# Reshaping a minibinder against an actinomycete acetyltransferase

The starting design was an 83-residue minibinder that laid an extended loop along the strands of its target, a GNAT family N-acetyltransferase from Actinomycetes, and rested its second and third helices on the neighbouring surface.

Target sequence (possibly one domain of the protein): MNESETIEHGRFAELDGRTVFALARLRQAVFVVEQECAYPDLDDRDVDPETVHFWVEEGADGNAAARPEGRAVACLRVLRDGGGWVIGRVCCAKERRGTGLSARLMAAAMAWLGPESDVRLGAQTYAAGFYRRFGFVEDGEEYLEDDIPHVPMRRPGTRSPR

Starting binder sequence: MKLIIRKSGMSREIAPDGSFDRPLTPEEERELLRYIEELLRMRDPEVRRVGRKYLRQYERVKDKPYSARQVLHNARKLAEKAR

Computed backbone of the complex, before any changes:
């Protein structure tokens, strides 16, 4: 990790317009254009008061023409869901894959949530191994969504052992 | 075999790390096509429809290493589930 990459987080009301555009642009490039998912990626959960966005912001990392603020190269979101939380929209810009950014974002999000939090996600099955690194276990039957195999996963909150 | 279909909209993820960003080997490409052929022969018409979709996807994305490897994984997973 070099000095021009920072991990940021914030609720929607805390994001300025440049950050909102950067997150939307990243998700559009990855999910809509690259993955060709013709599905509304941006939804109302993005602006719920308790939703927290996490992202890696890239500065002038060897590219003086880049706009340091507002350029996101990896992101995820954390949704409040009843007594627990849901992680979704995990993505990384094509040119930055293989550099550990999504793992670092996950680590930051899990630290923010804390070990007592109950956290869920619906993982595409190809990515289940990635989530196991953060304590997630499969928590239900596999299913198809958008013709892609998924598995529900959960990291239950911990309690002090006795 | 039973397929569970959901429209949660909660999970959209690609490239959590870079492990998938490598081209298919010729052997892996043959595996992908074998899985798709298997899907196209399944009794369940929904499985056959998904097999046709995966074939079209592969034809569009074979020069995109990450996406091609996702299709391989998905085809293998569905074929195993649908047997």
């Amino acid at each position: 990790m070099n000095e021009s990459e920072t991990i940021e987080h914030g609720r929607f009301a805390e994001l300025d317009g440049r950050t909102v555009f950067a997150l939307a642009r990243l998700r559009q490039a990855v999910f809509v254009v690259e993955q060709e998912c013709a599905y509304p990626d941006l939804d109302d959960r993005d602006v719920d008061p308790e939703t927290v966005h996490f992202w890696v912001e890239e500065g002038a990392d060897g590219n003086a023409a880049a706009r340091p603020e507002g350029r996101a190269v990896a992101c995820l979101r954390v949704l409040r869901d009843g007594g627990g939380w849901v992680i979704g929209r995990v993505c990384c810009a094509k040119e930055r894959r293989g550099t550990g950014l999504s793992a670092r974002l996950m680590a930051a999000a899990m630290a923010w949530l804390g070990p007592e939090s109950d956290v869920r996600l619906g993982a595409q099955t190809y990515a289940a191994g990635f989530y196991r690194r953060f304590g997630f276990v499969e928590d239900g039957e596999e299913y198809l969504e958008d013709d892609i195999p998924h598995v529900p996963m959960r990291r239950p909150g911990t309690r002090s052992p006795r | 075999m039973k397929l569970i279909i959901r429209k949660s909209g909660m999970s959209r993820e690609i490239a959590p790390d870079g492990s998938f960003d490598r081209p298919l080997t010729p052997e892996e490409e043959r595996e992908l096509l074998r899985y798709i052929e298997e899907l196209l022969r399944m009794r369940d018409p929904e499985v056959r429809r998904v097999g046709r979709k995966y074939l079209r996807q592969y034809e569009r994305v074979k020069d995109k290493p990450y996406s091609a490897r996702q299709v391989l994984h998905n085809a293998r997973k569905l074929a195993e589930k649908a047997r």

In the loop, binder Ile4 and Arg6 made backbone hydrogen bonds with target Leu144, and Arg12 and Ile14 did so with target Val90. Helix 2 faced the target's acidic Asp147 and Glu36, while helix 3 lay against its Thr125, Tyr126 and Pro149.

All structures, gains, losses and ties described here were computed, not measured. Each variant carried several replacements in the binder and was compared with the parent sequence, the best design up to that point.

## The extended loop and the helices beside it

The first variant changed leucine 3 to tryptophan, glycine 9 to alanine, methionine 10 to glutamine and asparagine 74 to tyrosine, and it was inferior by the score. Trp3 spread over target residues 142 to 144, Ala9 reached target Tyr39, Gln10 stayed against target Leu79, and Tyr74 hydrogen-bonded to target Gln124. However, binder Ser8 lost its hydrogen bonds to target Glu145, perhaps because the adjacent glycine had allowed a backbone shape that alanine disfavored. The starting design remained the parent.

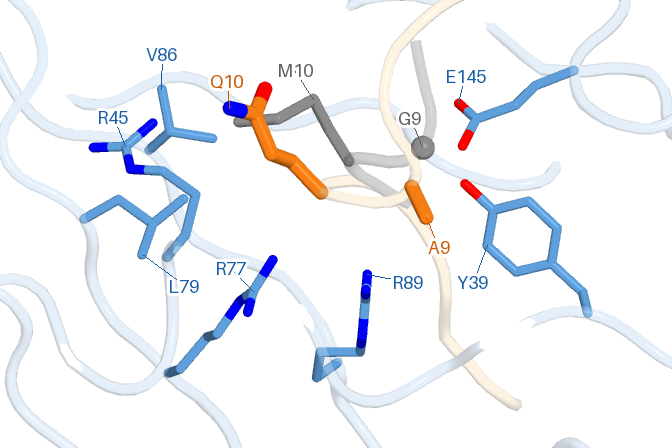
Methionine 10 to glutamine and glycine 9 to alanine near target Tyr39, Leu79, Arg89 and Glu145, with old side chains gray, new ones orange and target residues blue. Dashes in these pictures mark polar contacts in a single prediction; the text follows the consensus of the predictions, so the two can differ.

Changing alanine 15 to isoleucine and valine 50 to isoleucine left the score about level. Ile15 reached a hydrophobic patch formed by target Val90, Ala127, Phe130 and Tyr131, and Ile50 lay against target Asp147 as valine had. Binder Glu13 lost its hydrogen bond to target Tyr131, which may have offset the added packing. Neither replacement was kept.

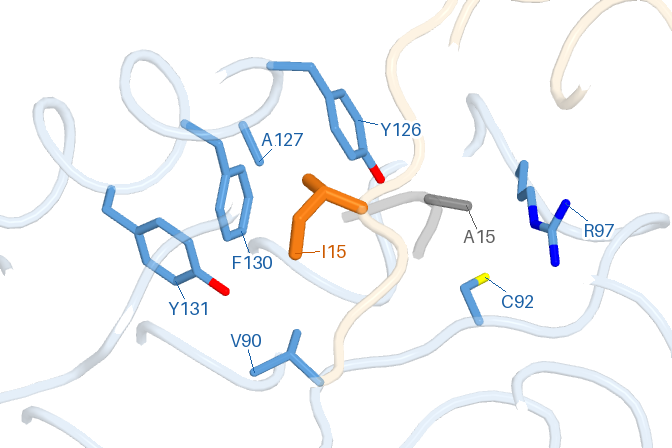
Alanine 15 to isoleucine beside target Val90, Ala127, Phe130 and Tyr131.

With tyrosine 54 to arginine and arginine 60 to phenylalanine, the design was far inferior by the score. Tyr54 had hydrogen-bonded to the backbone of target Asp147, and Arg60 had formed a salt bridge with target Glu36. The variant could not be placed reliably on the target, so its own contacts were unknown.

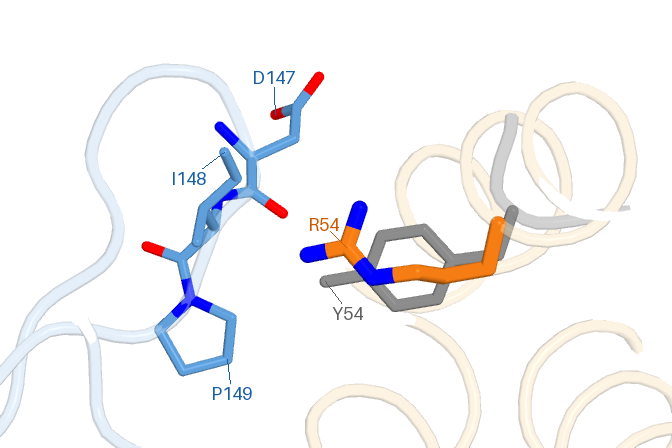
Tyrosine 54 to arginine near target Asp147, Ile148 and Pro149, with the variant laid onto the parent's pose.

A variant combining methionine 10 to valine, arginine 12 to phenylalanine, glutamine 70 to arginine and asparagine 74 to valine was also far inferior. The original residues had touched, respectively, target Leu79, the aromatic pair Phe31 and Tyr39, Tyr126, and Pro149. Again no trustworthy placement emerged, and no single replacement could be blamed.

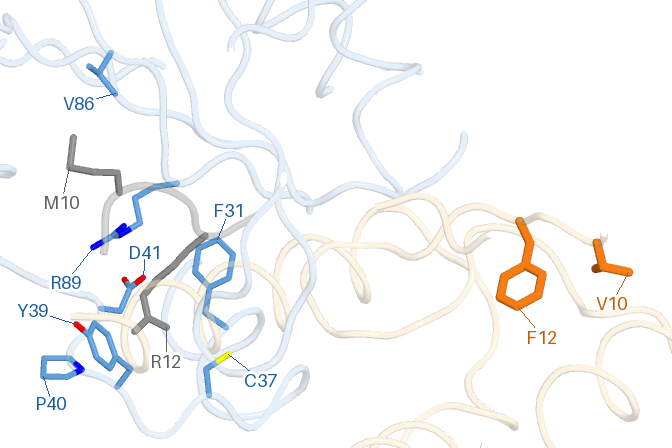
Arginine 12 to phenylalanine and methionine 10 to valine near target Phe31, Tyr39, Val86 and Arg89, with the variant laid onto the parent's pose.

## Around the target's Asp147, Tyr126 and Gln124

Replacing arginine 49 with leucine and lysine 53 with alanine gave a design far inferior by the score. Both basic residues had formed salt bridges with target Asp147. Leu49 instead touched target Leu144, and Ala53 touched target Pro149, but these nonpolar contacts apparently could not make up for leaving the carboxylate without its partners.

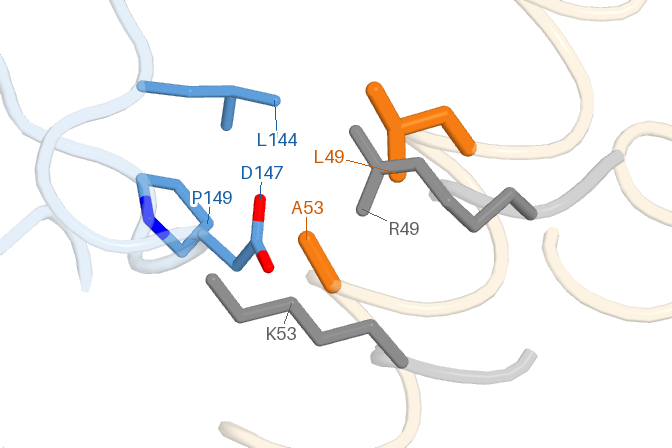
Lysine 53 to alanine and arginine 49 to leucine near target Leu144, Asp147 and Pro149, with the old binder laid onto the new pose.

Isoleucine 5 to leucine, together with phenylalanine 20 to arginine, proved inferior. Phe20 had rested against target Tyr126, whereas Arg20 found no stable partner. The binder shifted, and although Leu5 reached target Tyr143, binder Ile4 lost its packing and its backbone bond to target Leu144. Either the missing ring or the displaced loop could have been responsible.

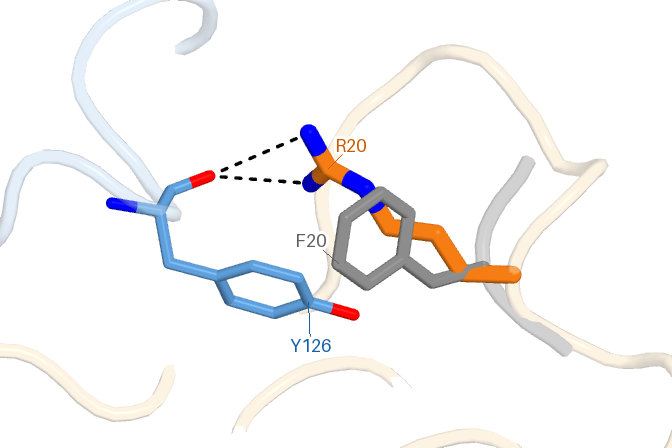
Phenylalanine 20 to arginine beside target Tyr126, with the old binder laid onto the new pose.

The variant with glutamate 13 to glutamine and lysine 53 to threonine was inferior by the score. Gln13 still hydrogen-bonded to target Tyr131, but its side chain exchanged the backbone of target Gln124 for that of Gly122. Thr53 offered target Asp147 a hydrogen bond in place of a salt bridge. Each replacement removed a charge, and either might have mattered.

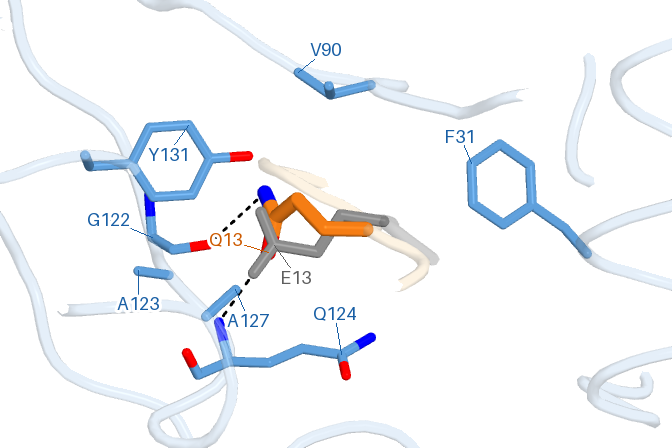
Glutamate 13 to glutamine among target Val90, Gly122, Gln124 and Tyr131.

Next came glutamate 13 to aspartate, valine 50 to isoleucine, asparagine 74 to tryptophan and lysine 77 to histidine, a set that was superior by the score. Asp13 kept the charge and the hydrogen bonds to target Gln124 and Tyr131 with a shorter side chain, and Ile50 stayed on target Asp147. Where asparagine had touched only target Pro149, Trp74 also covered Ile148 and hydrogen-bonded to Gln124. His77 traded a salt bridge with target Glu142 for a hydrogen bond.

The larger ring at position 74 may have helped, but tyrosine had made similar contacts in an inferior variant, so the credit belonged to the set. All four replacements entered the parent sequence.

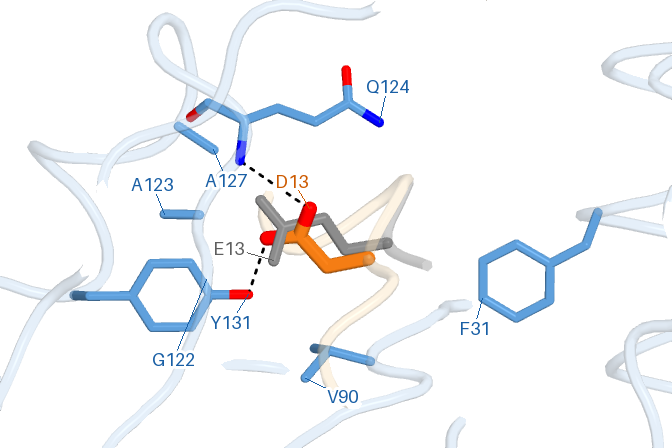
Glutamate 13 to aspartate among target Val90, Ala123, Gln124 and Tyr131.

## The binder's N-terminus and the region around target Glu36

Changing isoleucine 4 to lysine and serine 67 to alanine produced a superior variant. Lys4 retained the packing on target Tyr143 and the backbone bond to Leu144. Its charge plausibly suited the nearby target Glu141 and Glu142, although it formed no salt bridge. Ala67 gave up a hydrogen bond to the backbone of target Glu34. Elsewhere, binder Pro16 gained a backbone bond to target Gly98, and binder Asp21 paired with target Arg97. This variant became the parent.

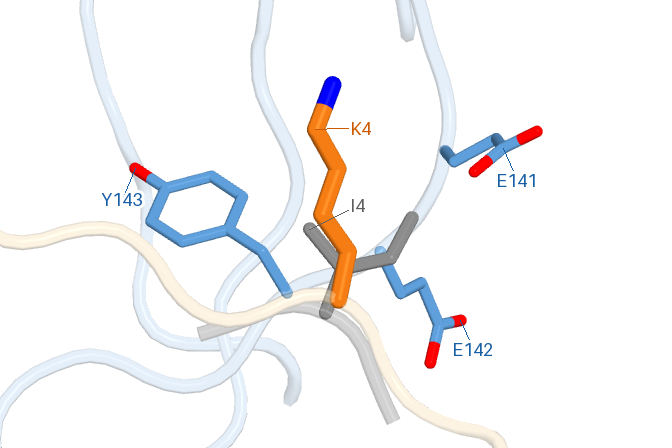
Isoleucine 4 to lysine beside target Glu141, Glu142 and Tyr143.

Lysine 4 to methionine with glutamine 70 to methionine was inferior by the score. Met4 made the same contacts as lysine but lacked its charge. Met70 still lay against target Gln35 and Tyr126, yet lost glutamine's hydrogen bond to the tyrosine. The result suggested that polar character was useful at one or both sites.

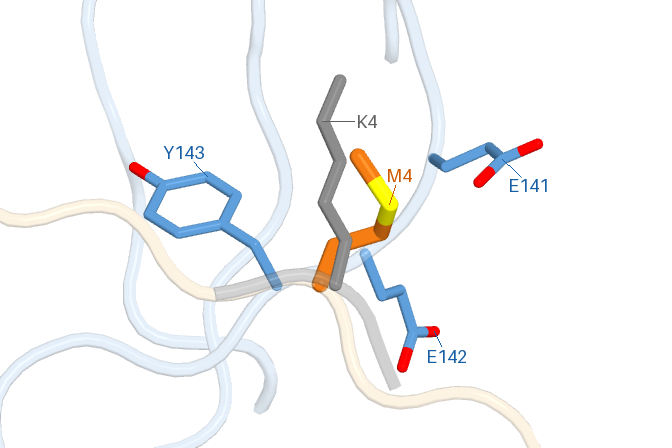
Lysine 4 to methionine beside target Glu141, Glu142 and Tyr143.

When lysine 7 was changed to leucine and arginine 60 to leucine, the outcome was again inferior. Position 7 only grazed target Glu145 with either side chain. Leu60 touched target Glu36 but could not reproduce the salt bridge, and binder Lys4 lost its backbone bond to target Leu144.

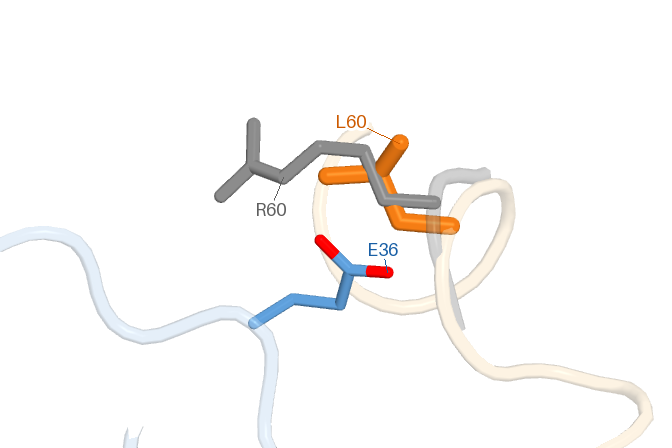
Arginine 60 to leucine beside target Glu36.

Arginine 60 to valine, paired with proline 65 to glycine, was likewise inferior to the parent sequence. Val60 made only nonpolar contact with target Glu36, Gly65 lost proline's faint touch on target Lys94, and binder Pro16 let go of target Gly98 and Ser102. Every variant with a hydrophobic residue at position 60 had fallen behind, which pointed to the value of the salt bridge, although each had carried another replacement.

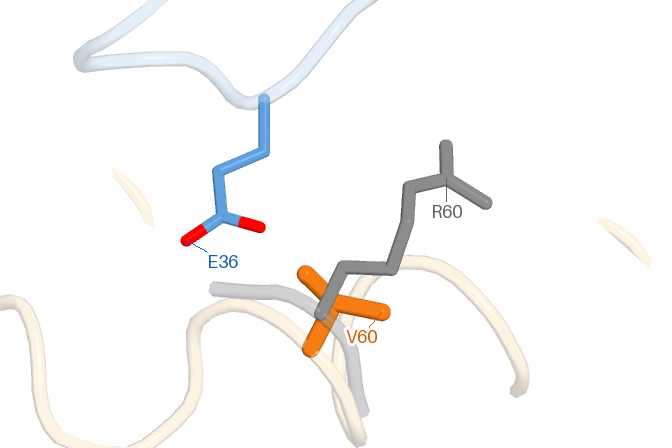
Arginine 60 to valine beside target Glu36.

## The middle of the loop and the flanking helices

Methionine 10 to aspartate and histidine 77 to tyrosine scored about even with the parent. Met10 had been lying across target Arg45, Leu79, Asp81 and Val86, and Asp10 exchanged much of that packing for a salt bridge with Arg45. Tyr77 packed against target Glu142 instead of hydrogen-bonding to it. The trades appeared to balance, and the parent was retained.

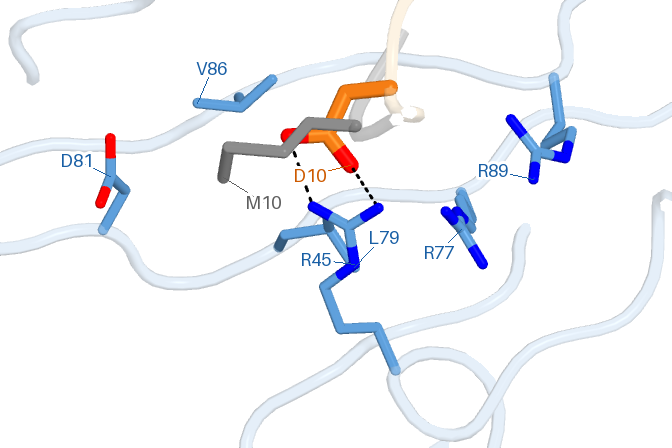
Methionine 10 to aspartate among target Arg45, Leu79, Asp81 and Val86.

A variant carrying aspartate 13 to asparagine, arginine 49 to glutamine, isoleucine 50 to alanine and tyrosine 54 to arginine was far inferior by the score. Asn13 left target Tyr131 and bonded to the backbone of target Arg89, Val90 and Gly122. Gln49 and Ala50 lost hold of target Asp147, and Arg54 scarcely reached it. Two polar anchoring sites were thus disturbed at once, and an arginine at a new position did not stand in for Arg49.

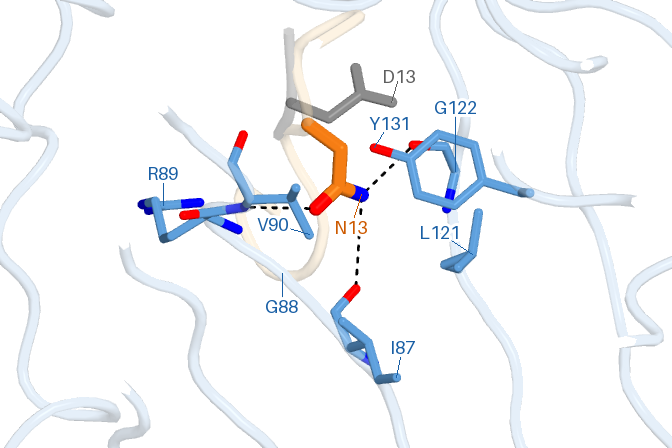
Aspartate 13 to asparagine among target Gly88, Arg89, Val90, Gly122 and Tyr131.

Proline 16 to leucine with histidine 73 to glutamate made no appreciable difference to the score. Leu16 gave up proline's contacts with target Gly98 and Phe130 but reached Cys91, Cys92 and Arg97. Glu73 rested on target Tyr126 as histidine had. Both positions seemed tolerant, and neither replacement was adopted.

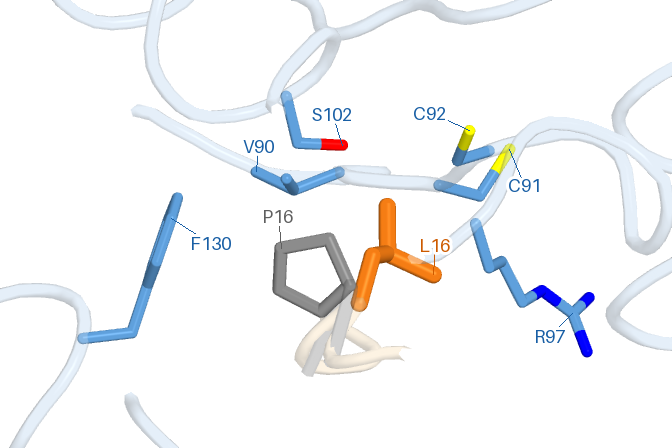
Proline 16 to leucine near target Cys91, Cys92, Arg97, Ser102 and Phe130.

The pairing of aspartate 13 to phenylalanine and glutamine 57 to asparagine was far inferior. Phe13 kept only a main-chain hydrogen bond to target Gln124, since its ring could not reproduce the carboxylate's bonds to Gln124 and Tyr131. The shorter Asn57 no longer reached the backbone of target Gln35. Together with the glutamine and asparagine variants, this suggested that position 13 favored an acid.

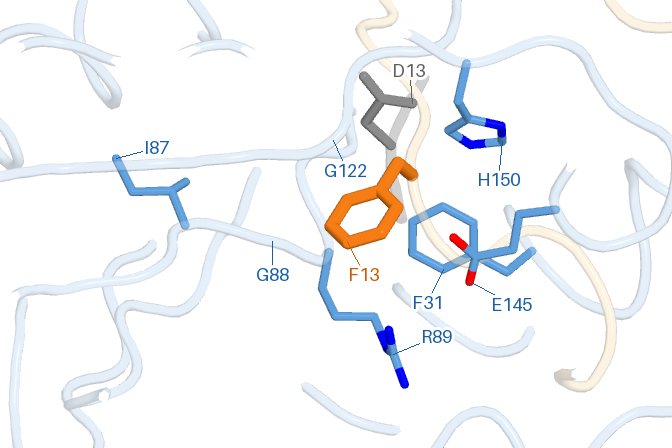
Aspartate 13 to phenylalanine near target Phe31, Arg89, Gly122 and Glu145.

With isoleucine 5 to valine and isoleucine 14 to methionine, the design was superior by the score. Position 5 remained in only marginal contact with target Leu144. Met14 preserved the backbone bond to target Val90 and the contact with Cys91, while moving its side chain from Val30 and Phe31 toward Cys92 and Arg97. A flexible, unbranched chain may have fitted that surface better, though it was not tested alone. Both replacements were carried forward.

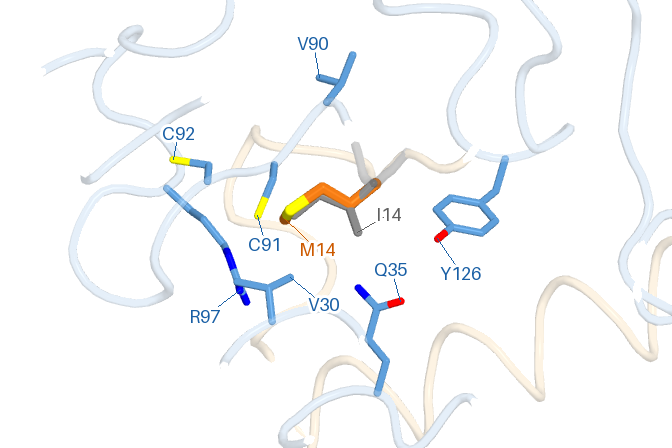
Isoleucine 14 to methionine among target Val30, Val90, Cys91, Cys92 and Arg97.

Combining alanine 15 to valine, arginine 49 to leucine, lysine 64 to glutamine and alanine 67 to serine gave a far inferior design. Val15 entered the patch around target Phe130 that isoleucine had reached earlier, and Ser67 hydrogen-bonded to target Glu34. Leu49, however, lost the salt bridge to target Asp147, and Gln64 abandoned target Glu36 and the Val33 backbone for Lys94. Binder Met14 also slipped off target Cys91 and Cys92. The lost charge pairs were a likely cause, since every variant lacking Arg49 had been far inferior.

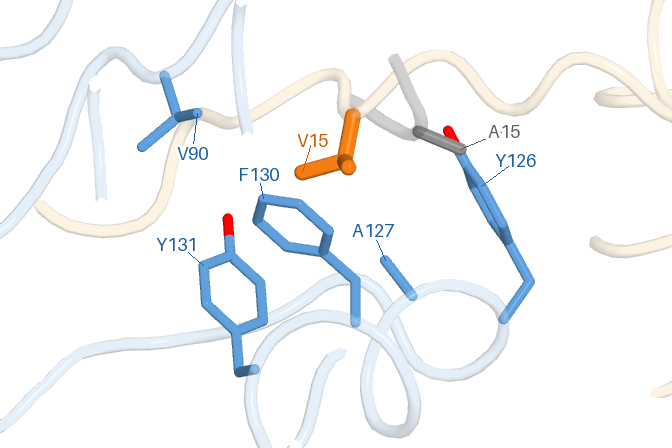
Alanine 15 to valine beside target Val90, Tyr126, Ala127, Phe130 and Tyr131.

## The interface as a whole

The best design was the variant that introduced Val5 and Met14, and it also inherited Lys4, Asp13, Ile50, Ala67, Trp74 and His77. It was far superior to the starting design by the score, and its interface was predicted with confidence.

Final binder sequence: MKLKVRKSGMSRDMAPDGSFDRPLTPEEERELLRYIEELLRMRDPEVRRIGRKYLRQYERVKDKPYAARQVLHWARHLAEKAR

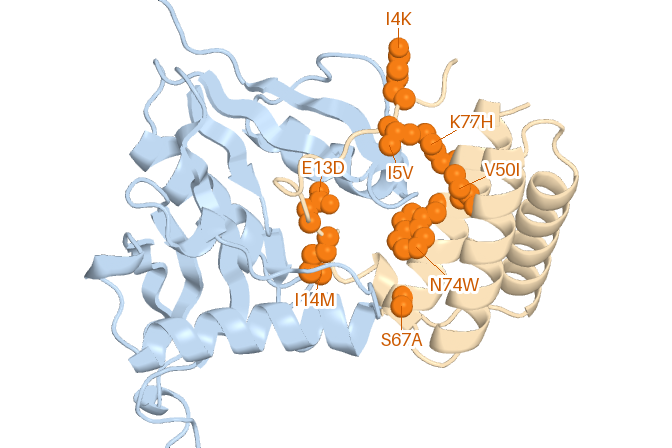
The whole final complex, with the target pale blue, the binder pale orange and the side chains that differed from the start as orange spheres.

Because replacements always came in groups, the preferences at single positions remained inferences. The predictions favored an extended binder loop that paired its backbone with target Leu144 through positions 4 and 6, and with target Val90 through positions 12 and 14. Along that loop, they favored lysine at 4 near the target's glutamates, an acid at 13 for target Gln124 and Tyr131, and methionine at 14 against target Cys91 and Cys92.

On the helical side, they favored basic binder residues facing target acids: Arg49 and Lys53 for Asp147, and Arg60 and Lys64 for Glu36. The best design also kept hydrogen-bonding side chains at 54, 57 and 70, and aromatic rings at 20 and 74 against target Tyr126, Ile148 and Pro149. Binder positions 10, 16, 73 and 77 appeared to allow some variety.

The changes to avoid, by these predictions, were neutralizing position 13, exchanging salt bridges for hydrophobic contact, and disturbing the loop's backbone pairing. Extra packing, as at position 15, brought no evident gain when polar contacts were lost alongside it.